# Reshaping a nanobody against a HicB family protein

The target is a HicB family protein from Pseudolysinimonas.

Target sequence: MAIDVKGYSYFIERGDDKRWVATVAEYPELRGVSRIHNRALNELYAAVEAEVLRRYHAGEPIPAPPKKQPNLLKTLGLT

Starting nanobody, the first baseline: EVQLVESGGGLVQAGGSLRLSCAASGFISSINAMTWYRQAPGKEREWVAAISNRGKTAYADSVKGRFTISRDNSKNTVYLQMNSLKPEDTAVYYCNVLDVIRPGYVVDYWGQGTQVTVSS

This is the structural model for those sequences.
């Protein structure tokens, strides 16, 4: 079974020193940090993947990503 | 490069109104949807409303007629006008942007959430 880790609740903001800081609500101890926006996110994605794998092998609870409204783009006439 | 900041949450009496805002800073592609979700304690996050870059809207049945979503494309800001609030509307409200980068490639971004508490 695979979880799409990009489905979690990511937040990203610009820090004081021009670094982007990415966080994810489901794994509040994990962060991605970079001067490059997409790199901060990609570092966080990798950290989340590693933590999900660690929990899977340890038998620890893995939260589900939030349920999102299906077909929203089609409903809004964007696809 | 997108950052989302929600505001406008608070405590309100049942029957009252609140207006939520979500400002997106940075670049969003010309095809996108700005949305609201909410999550009450002990419940799954649920979709509330959405609006496209062209202004087409959609609402969850539970909020139709009470909530109005709108956007200001010049500010990349979405608003949720919440009228006739009920205690059941108590939740953290999350802004979410669906950004269509190119056909077949869609990413989304979340805000940190803003608390809405409706007292009876």
């Amino acid at each position: 079974m695979a979880i799409d880790v990009k489905g979690y609740s990511y937040f990203i903001e610009r820090g004081d020193d021009k670094r982007w800081v990415a966080t994810v609500a489901e794994y509040p101890e994990l962060r991605g940090v970079s001067r490059i926006h997409n790199r901060a996110l990609n570092e966080l994605y990798a950290a989340v993947e590693a933590e999900v794998l660690r929990r899977y092998h340890a038998g620890e609870p893995i939260p589900a990503p939030p349920k999102k409204q299906p077909n929203l783009l089609k409903t809004l006439g964007l696809t | 490069e997108v950052q989302l900041v929600e505001s406008g949450g608070g405590l309100v009496q049942a029957g009252g109104s609140l207006r939520l805002s979500c400002a997106a800073s940075g670049f969003i592609s010309s095809i996108n949807a700005m949305t609201w979700y909410r999550q009450a304690p002990g419940k799954e996050r649920e979709w509330v409303a959405a609006i496209s870059n062209r202004g087409k809207t959609a609402y969850a049945d539970s909020v139709k007629g009470r909530f109005t979503i709108s956007r200001d494309n010049s500010k990349n800001t979405v608003y949720l006008q919440m009228n006739s609030l009920k205690p059941e509307d108590t939740a953290v409200y999350y802004c979410n942007v669906l950004d269509v980068i190119r056909p077949g490639y869609v990413v989304d971004y979340w805000g940190q959430g803003t608390q809405v508490t409706v007292s009876s």

All structures and changes in binding described here are a computational model's predictions; none was measured.

## 1. Alanine 33 to lysine, alanine 50 to tyrosine, alanine 58 to glutamine

Once these three edits, one in CDR1 and two in CDR2, were in the sequence, affinity was predicted to be far lower, so the baseline stayed as it was. In the baseline, Ala50 sat against the target's Leu72, while Ala33 and Ala58 made only light contact with the tail around Leu73 to Leu78. The model could not settle on a placement for the variant, so its new contacts are unknown. Larger, more polar side chains may have suited this close, greasy contact poorly, but the three edits cannot be separated.

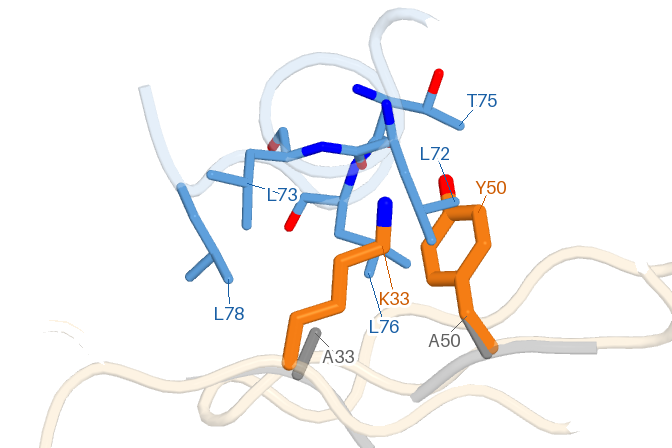
Alanine 50 to tyrosine and alanine 33 to lysine, laid onto the baseline's pose near the target's Leu72, Leu73, Thr75, Leu76 and Leu78; the old side chains are gray, the new ones orange and the target's residues blue. These views use one predicted model apiece and draw its polar contacts as dashes; the description keeps to bonds found in a majority of the models.

## 2. Asparagine 32 to phenylalanine, lysine 56 to asparagine, aspartate 108 to tryptophan

Of the two, the baseline and the variant with these edits in CDR1, CDR2 and CDR3, the better predicted binder was the baseline. In it, the binder's Asp108 formed a salt bridge with the target's Lys68, and the Lys56 side chain hydrogen-bonded to the backbone of Thr75 while lying against Leu76. Asn32 only grazed Leu78. No reliable pose emerged for the variant. Tryptophan has no charge to pair with Lys68, which is one plausible reason for the loss.

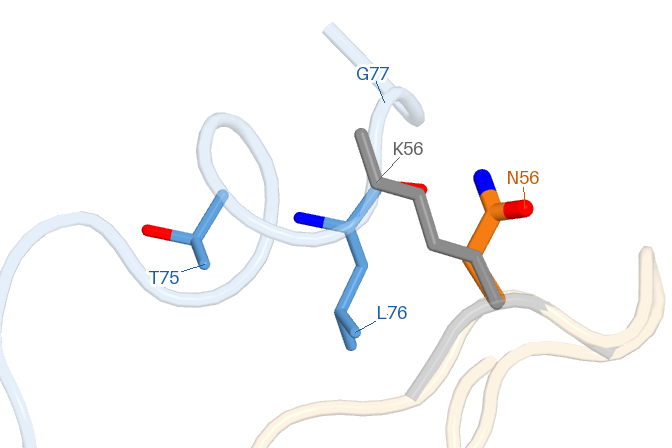
Lysine 56 to asparagine, laid onto the baseline's pose near the target's Thr75, Leu76 and Gly77.

## 3. Alanine 50 to glycine, arginine 54 to tyrosine, leucine 98 to tyrosine

The mutant with these edits, two in CDR2 and one in CDR3, was expected to bind the target more avidly than the baseline, and it became the new baseline. Arg54 had no steady partner on the target; Tyr54 rested against Leu78. Tyr98 kept Leu98's contacts with Leu72 and Leu73. Gly50 gave up Leu72 for a faint touch on Leu76, but the binder's unedited Thr35 now reached Leu72 and its Tyr109 reached Ile12. The aromatic contact with Leu78 may have helped, though no single edit can claim the gain.

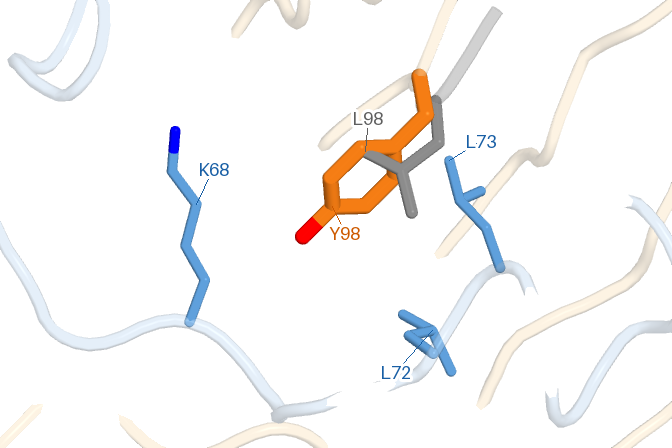
Leucine 98 to tyrosine, beside the target's Lys68, Leu72 and Leu73.

## 4. Tyrosine 105 to asparagine, tyrosine 109 to valine

Applied to the baseline, this pair of CDR3 edits was predicted to favor binding, and both were carried forward. Position 105 had no steady contact with the target before or after. At 109, tyrosine had touched Ile12 and His37, whereas valine touched Ile12 and Leu41. Elsewhere the binder lost contacts: Ile31 with Leu78, Tyr98 with Leu72, and Val106 with Leu73. A small greasy side chain does suit Ile12 and Leu41, but the contacts as a whole do not explain the improvement.

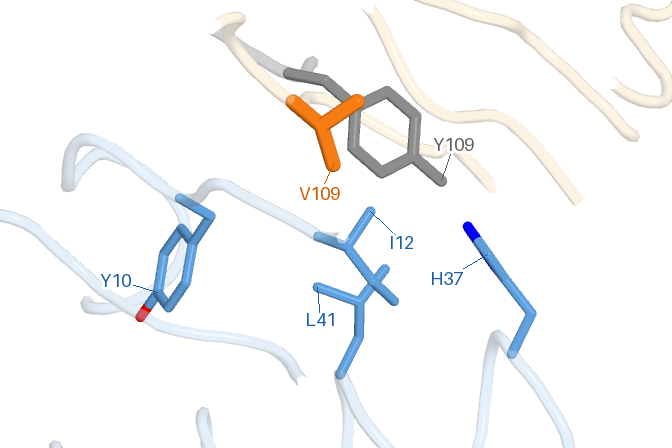
Tyrosine 109 to valine, near the target's Tyr10, Ile12, His37 and Leu41.

## 5. Alanine 33 to valine, tyrosine 98 to phenylalanine, aspartate 108 to histidine

In silico, this set, one edit in CDR1 and two in CDR3, lowered affinity for the target by a wide margin, and the baseline was kept. There, Ala33 lightly touched Leu73, Leu76 and Leu78, Tyr98 lay on Leu73, and Asp108 held its salt bridge with Lys68. The variant had no dependable placement. Histidine cannot supply aspartate's negative charge opposite the target's lysine, which may account for part of the drop.

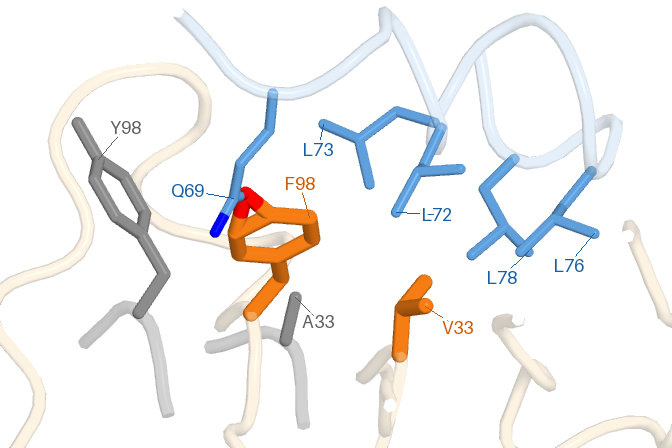
Alanine 33 to valine and tyrosine 98 to phenylalanine, near the target's Gln69, Leu72, Leu73, Leu76 and Leu78.

## 6. Serine 52 to glycine, tyrosine 98 to phenylalanine, valine 107 to phenylalanine

Once these edits, one in CDR2 and two in CDR3, were in the sequence, affinity was predicted to be much lower; none was retained. The baseline's Ser52 contacted the target's Leu78, its Tyr98 contacted Leu73, and its Val107 lay against His37. Glycine has no side chain to offer Leu78, and phenylalanine is considerably bulkier than valine; either change could have hurt. With no trustworthy pose for the variant, the contacts cannot say which did.

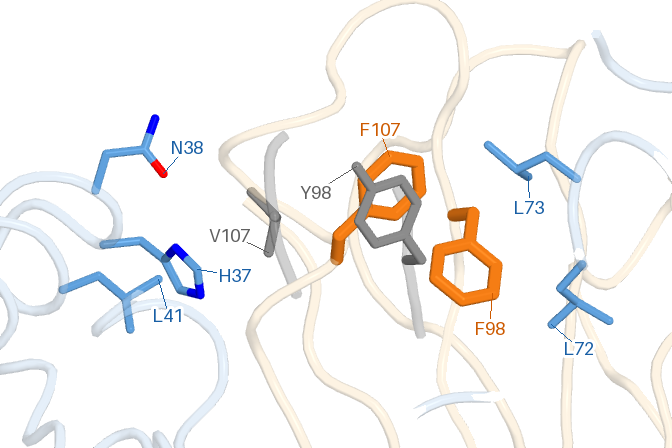
Tyrosine 98 to phenylalanine and valine 107 to phenylalanine, near the target's His37, Asn38, Leu41, Leu72 and Leu73.

## 7. Serine 52 to tyrosine, asparagine 53 to lysine, lysine 56 to arginine

Of the two, the baseline and this CDR2 triple mutant, the better binder by a large predicted margin was the baseline, which remained in place. Its Ser52 met Leu78, Asn53 brushed the same leucine, and Lys56 lay along Leu76. The model found no convincing arrangement for the mutant. Arginine keeps lysine's positive charge, so charge at 56 is an unlikely culprit; the added bulk at 52 may have been harder to fit.

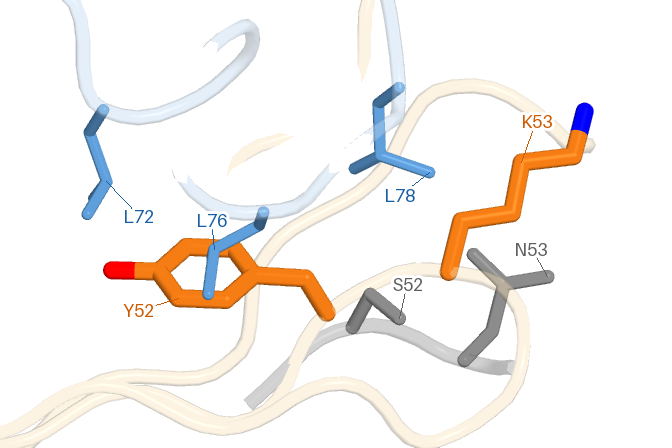
Serine 52 to tyrosine and asparagine 53 to lysine, laid onto the baseline's pose near the target's Leu72, Leu76 and Leu78.

## 8. Serine 52 to tryptophan, asparagine 53 to phenylalanine, aspartate 108 to tryptophan

The mutant with these edits, two in CDR2 and one in CDR3, was expected to bind the target far less avidly than the baseline, which was left unchanged. In the baseline, Ser52 and Asn53 both met Leu78, the second only lightly, while Asp108 paired with Lys68. The variant's own contacts could not be resolved. It combined two large aromatics at the Leu78 contact with the loss of a negative charge opposite Lys68, and the charge loss is probably part of the problem.

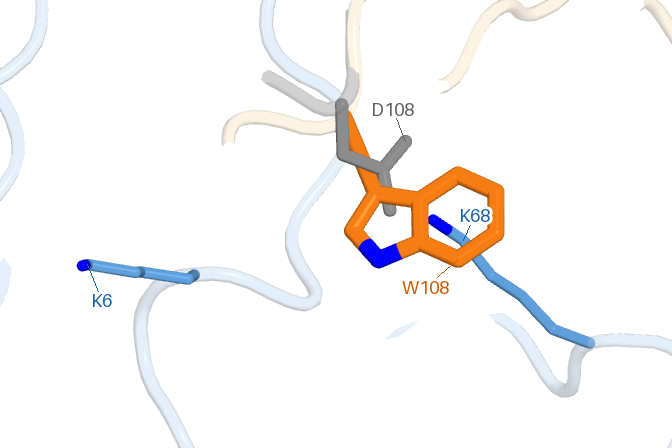
Aspartate 108 to tryptophan, laid onto the baseline's pose near the target's Lys6 and Lys68.

## 9. Asparagine 32 to phenylalanine, asparagine 53 to methionine

Applied to the baseline, this pair, in CDR1 and CDR2, was predicted to disfavor binding strongly, and neither edit was kept. Both asparagines touched the target's Leu78 only slightly. Larger, greasier side chains might be expected to gain from a leucine, yet the variant yielded no firm pose. The baseline's slight contacts do not explain so large a drop.

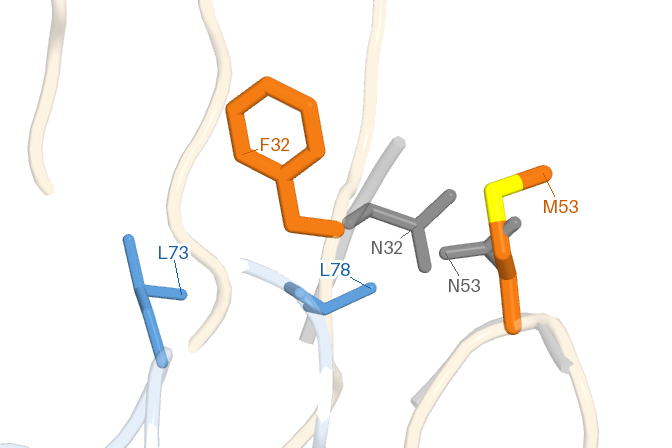
Asparagine 32 to phenylalanine and asparagine 53 to methionine, laid onto the baseline's pose near the target's Leu73 and Leu78.

## 10. Tyrosine 98 to leucine, valine 106 to tyrosine, valine 107 to leucine

In silico, these three CDR3 edits raised affinity for the target, and the variant became the new baseline. Leu98, a return to the starting residue, kept the contact with Leu73, and Leu107 kept valine's contact with His37. The clearest change was at 106, where valine had no steady partner: Tyr106 gained a hydrogen bond to the target's Asp4 and a backbone hydrogen bond to Lys6. Val109 lost Ile12. The new polar contacts probably contributed, although the edits were not tested apart.

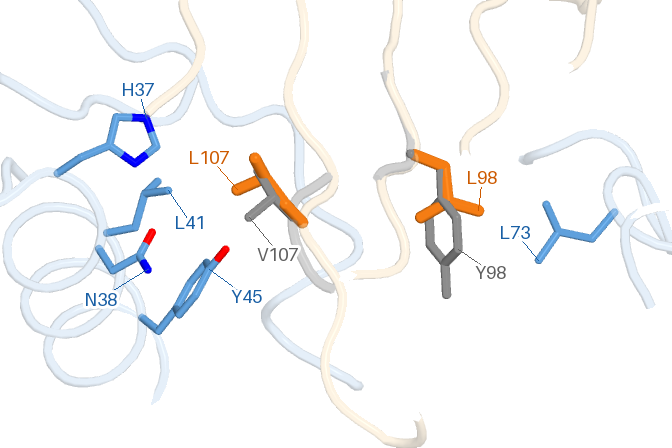
Valine 107 to leucine and tyrosine 98 to leucine, near the target's His37, Asn38, Leu41, Tyr45 and Leu73.

## 11. Glycine 50 to leucine, alanine 58 to phenylalanine, asparagine 105 to glutamate

Once these edits, two in CDR2 and one in CDR3, were in the sequence, affinity was predicted to be far lower, and the baseline stood. Its Gly50 just reached Leu76, Ala58 lightly touched Thr75 and Leu76, and Asn105 came near Lys6. Glutamate might have been expected to attract that lysine, but no dependable pose showed it doing so. Added bulk at the two small CDR2 positions is a likelier source of trouble.

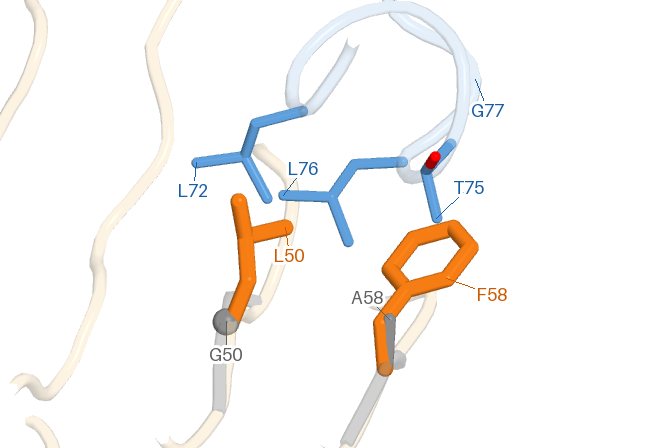
Alanine 58 to phenylalanine and glycine 50 to leucine, laid onto the baseline's pose near the target's Leu72, Thr75, Leu76 and Gly77.

## 12. Alanine 33 to methionine, tyrosine 54 to aspartate, alanine 58 to glycine

Of the two, the baseline and the variant with these edits in CDR1 and CDR2, the better predicted binder was clearly the baseline, so nothing changed. Its Tyr54 lay on Leu78, with Ala33 and Ala58 making lighter contacts nearby. The variant could not be placed with confidence. Aspartate is small and charged, a poor replacement for an aromatic ring against leucine, and this may have contributed to the large loss.

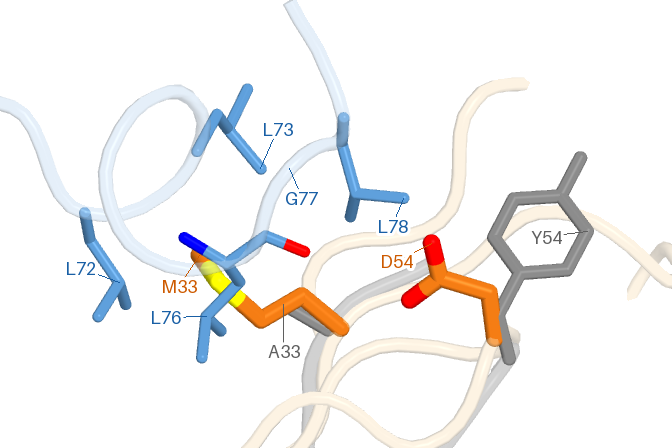
Alanine 33 to methionine and tyrosine 54 to aspartate, laid onto the baseline's pose near the target's Leu72, Leu73, Leu76, Gly77 and Leu78.

## 13. Threonine 35 to tyrosine, tyrosine 106 to leucine, leucine 107 to histidine

The mutant with these edits, one in CDR1 and two in CDR3, was expected to bind the target far less avidly than the baseline, which was retained. The modelled binder sat differently on the target. Tyr35 left Leu72 for Phe11 and Ile12, and its side chain hydrogen-bonded to Ile12's backbone. Leu106 lost the bonds to Asp4 and Lys6 and met His37 instead, while His107 had no steady contact. Leucine's side chain cannot hydrogen-bond to Asp4, a likely part of the cost.

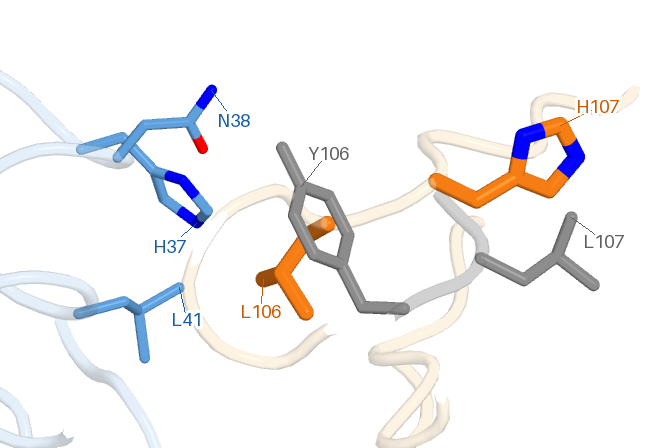
Tyrosine 106 to leucine and leucine 107 to histidine, with the old binder laid onto the new pose near the target's His37, Asn38 and Leu41.

## 14. Asparagine 32 to glutamine, lysine 56 to tyrosine, aspartate 108 to tyrosine

Applied to the baseline, this set, with one edit in each CDR, was predicted to disfavor binding by a large margin, and it was not carried forward. The baseline had Asn32 grazing Leu78, Lys56 against Leu76, and Asp108 in its salt bridge with Lys68. The model offered no secure pose for the variant. Tyrosine at 108 is normally uncharged, so the loss of that ionic pair is again a reasonable partial explanation.

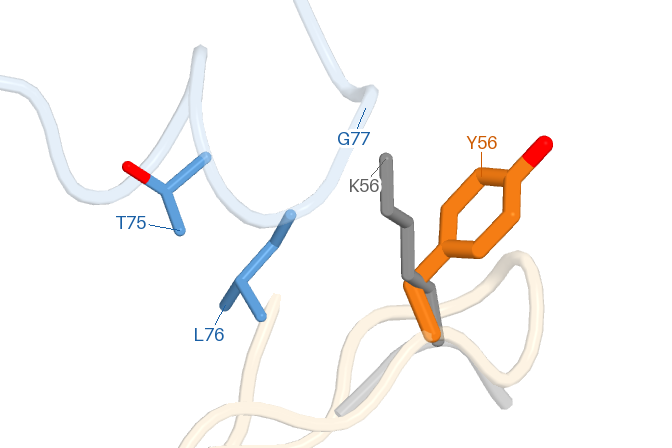
Lysine 56 to tyrosine, laid onto the baseline's pose near the target's Thr75, Leu76 and Gly77.

## 15. Asparagine 53 to lysine, aspartate 108 to leucine

In silico, this pair, in CDR2 and CDR3, lowered affinity for the target sharply, and the baseline remained. Asn53 had only a light contact with Leu78, whereas Asp108 held the salt bridge with Lys68. No arrangement of the variant was convincing. Leucine offers the target's lysine no charge at all, which probably mattered, though lysine 53 came in at the same time.

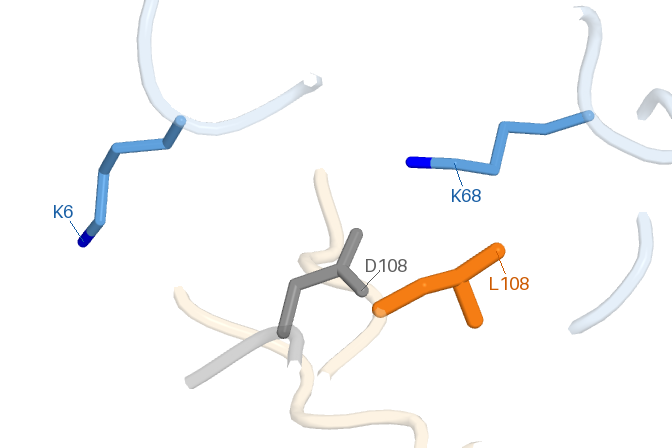
Aspartate 108 to leucine, laid onto the baseline's pose near the target's Lys6 and Lys68.

## 16. Leucine 98 to methionine, valine 109 to arginine

Once these two CDR3 edits were in the sequence, affinity was predicted to be far lower, and neither was adopted. Met98 kept Leu73 and added Leu72, so contact at that position did not shrink. Val109 had sat against Leu41; Arg109 only skimmed His37 and Leu41, and the binder's Trp110 lost its contact with Lys68. A charged arginine is a poor match for leucine, which may explain some of the fall.

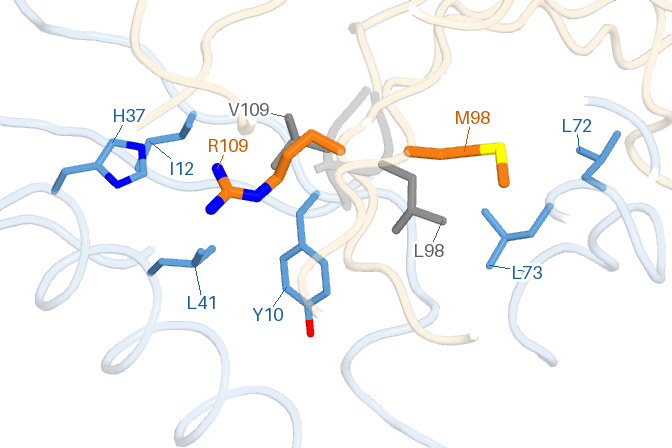
Valine 109 to arginine and leucine 98 to methionine, near the target's Tyr10, Ile12, His37, Leu41, Leu72 and Leu73.

## The best design

The overall best was the baseline established by design 10, predicted to bind far more strongly than the starting nanobody. It differs from the start by Gly50, Tyr54, Asn105, Tyr106, Leu107 and Val109.

Final sequence: EVQLVESGGGLVQAGGSLRLSCAASGFISSINAMTWYRQAPGKEREWVAGISNYGKTAYADSVKGRFTISRDNSKNTVYLQMNSLKPEDTAVYYCNVLDVIRPGNYLDVWGQGTQVTVSS

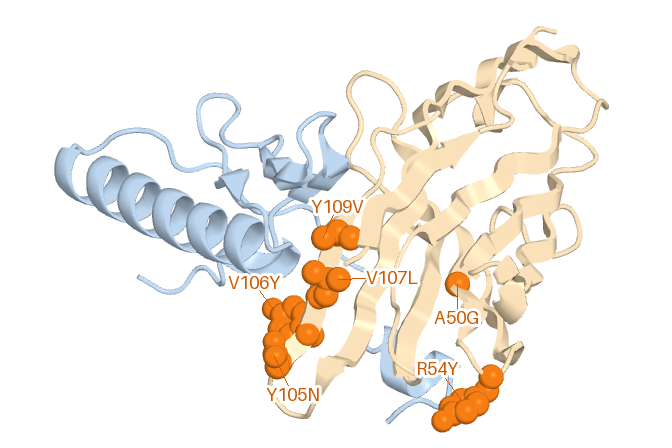
The whole final complex, with the target in pale blue, the binder in pale orange and the side chains that differ from the start as orange spheres.

## What this target wants from a binder

The predictions favor a negative charge at binder position 108, facing the target's Lys68. Tryptophan, histidine, tyrosine and leucine there all came with losses, though always alongside other edits.

Around the target's Leu72 to Leu78, they favor small residues at 33, 50, 52 and 58, and an aromatic at 54. Every enlargement tried at those four small positions accompanied a loss, but so did glycine at 52 and at 58, so smaller is not always better. Asn32, Asn53 and Lys56 are also best left alone: no replacement tried there came with a gain.

In CDR3, the predictions favor tyrosine at 106, for Asp4 and Lys6, leucine at 107 against His37, and a small greasy residue such as valine at 109 near Leu41. Position 98 is subtler: leucine and tyrosine both appeared in improved designs, while phenylalanine and methionine appeared only in weaker ones, and the contacts do not show why.

The framework also carries much of the modelled interface, including Tyr37, Trp47 and Trp110, but it was never edited, so its tolerance is unknown. What to avoid, on these predictions, is losing the charge at 108, adding bulk at the small CDR positions, and placing a charge at 54 or 109, where the target offers leucine.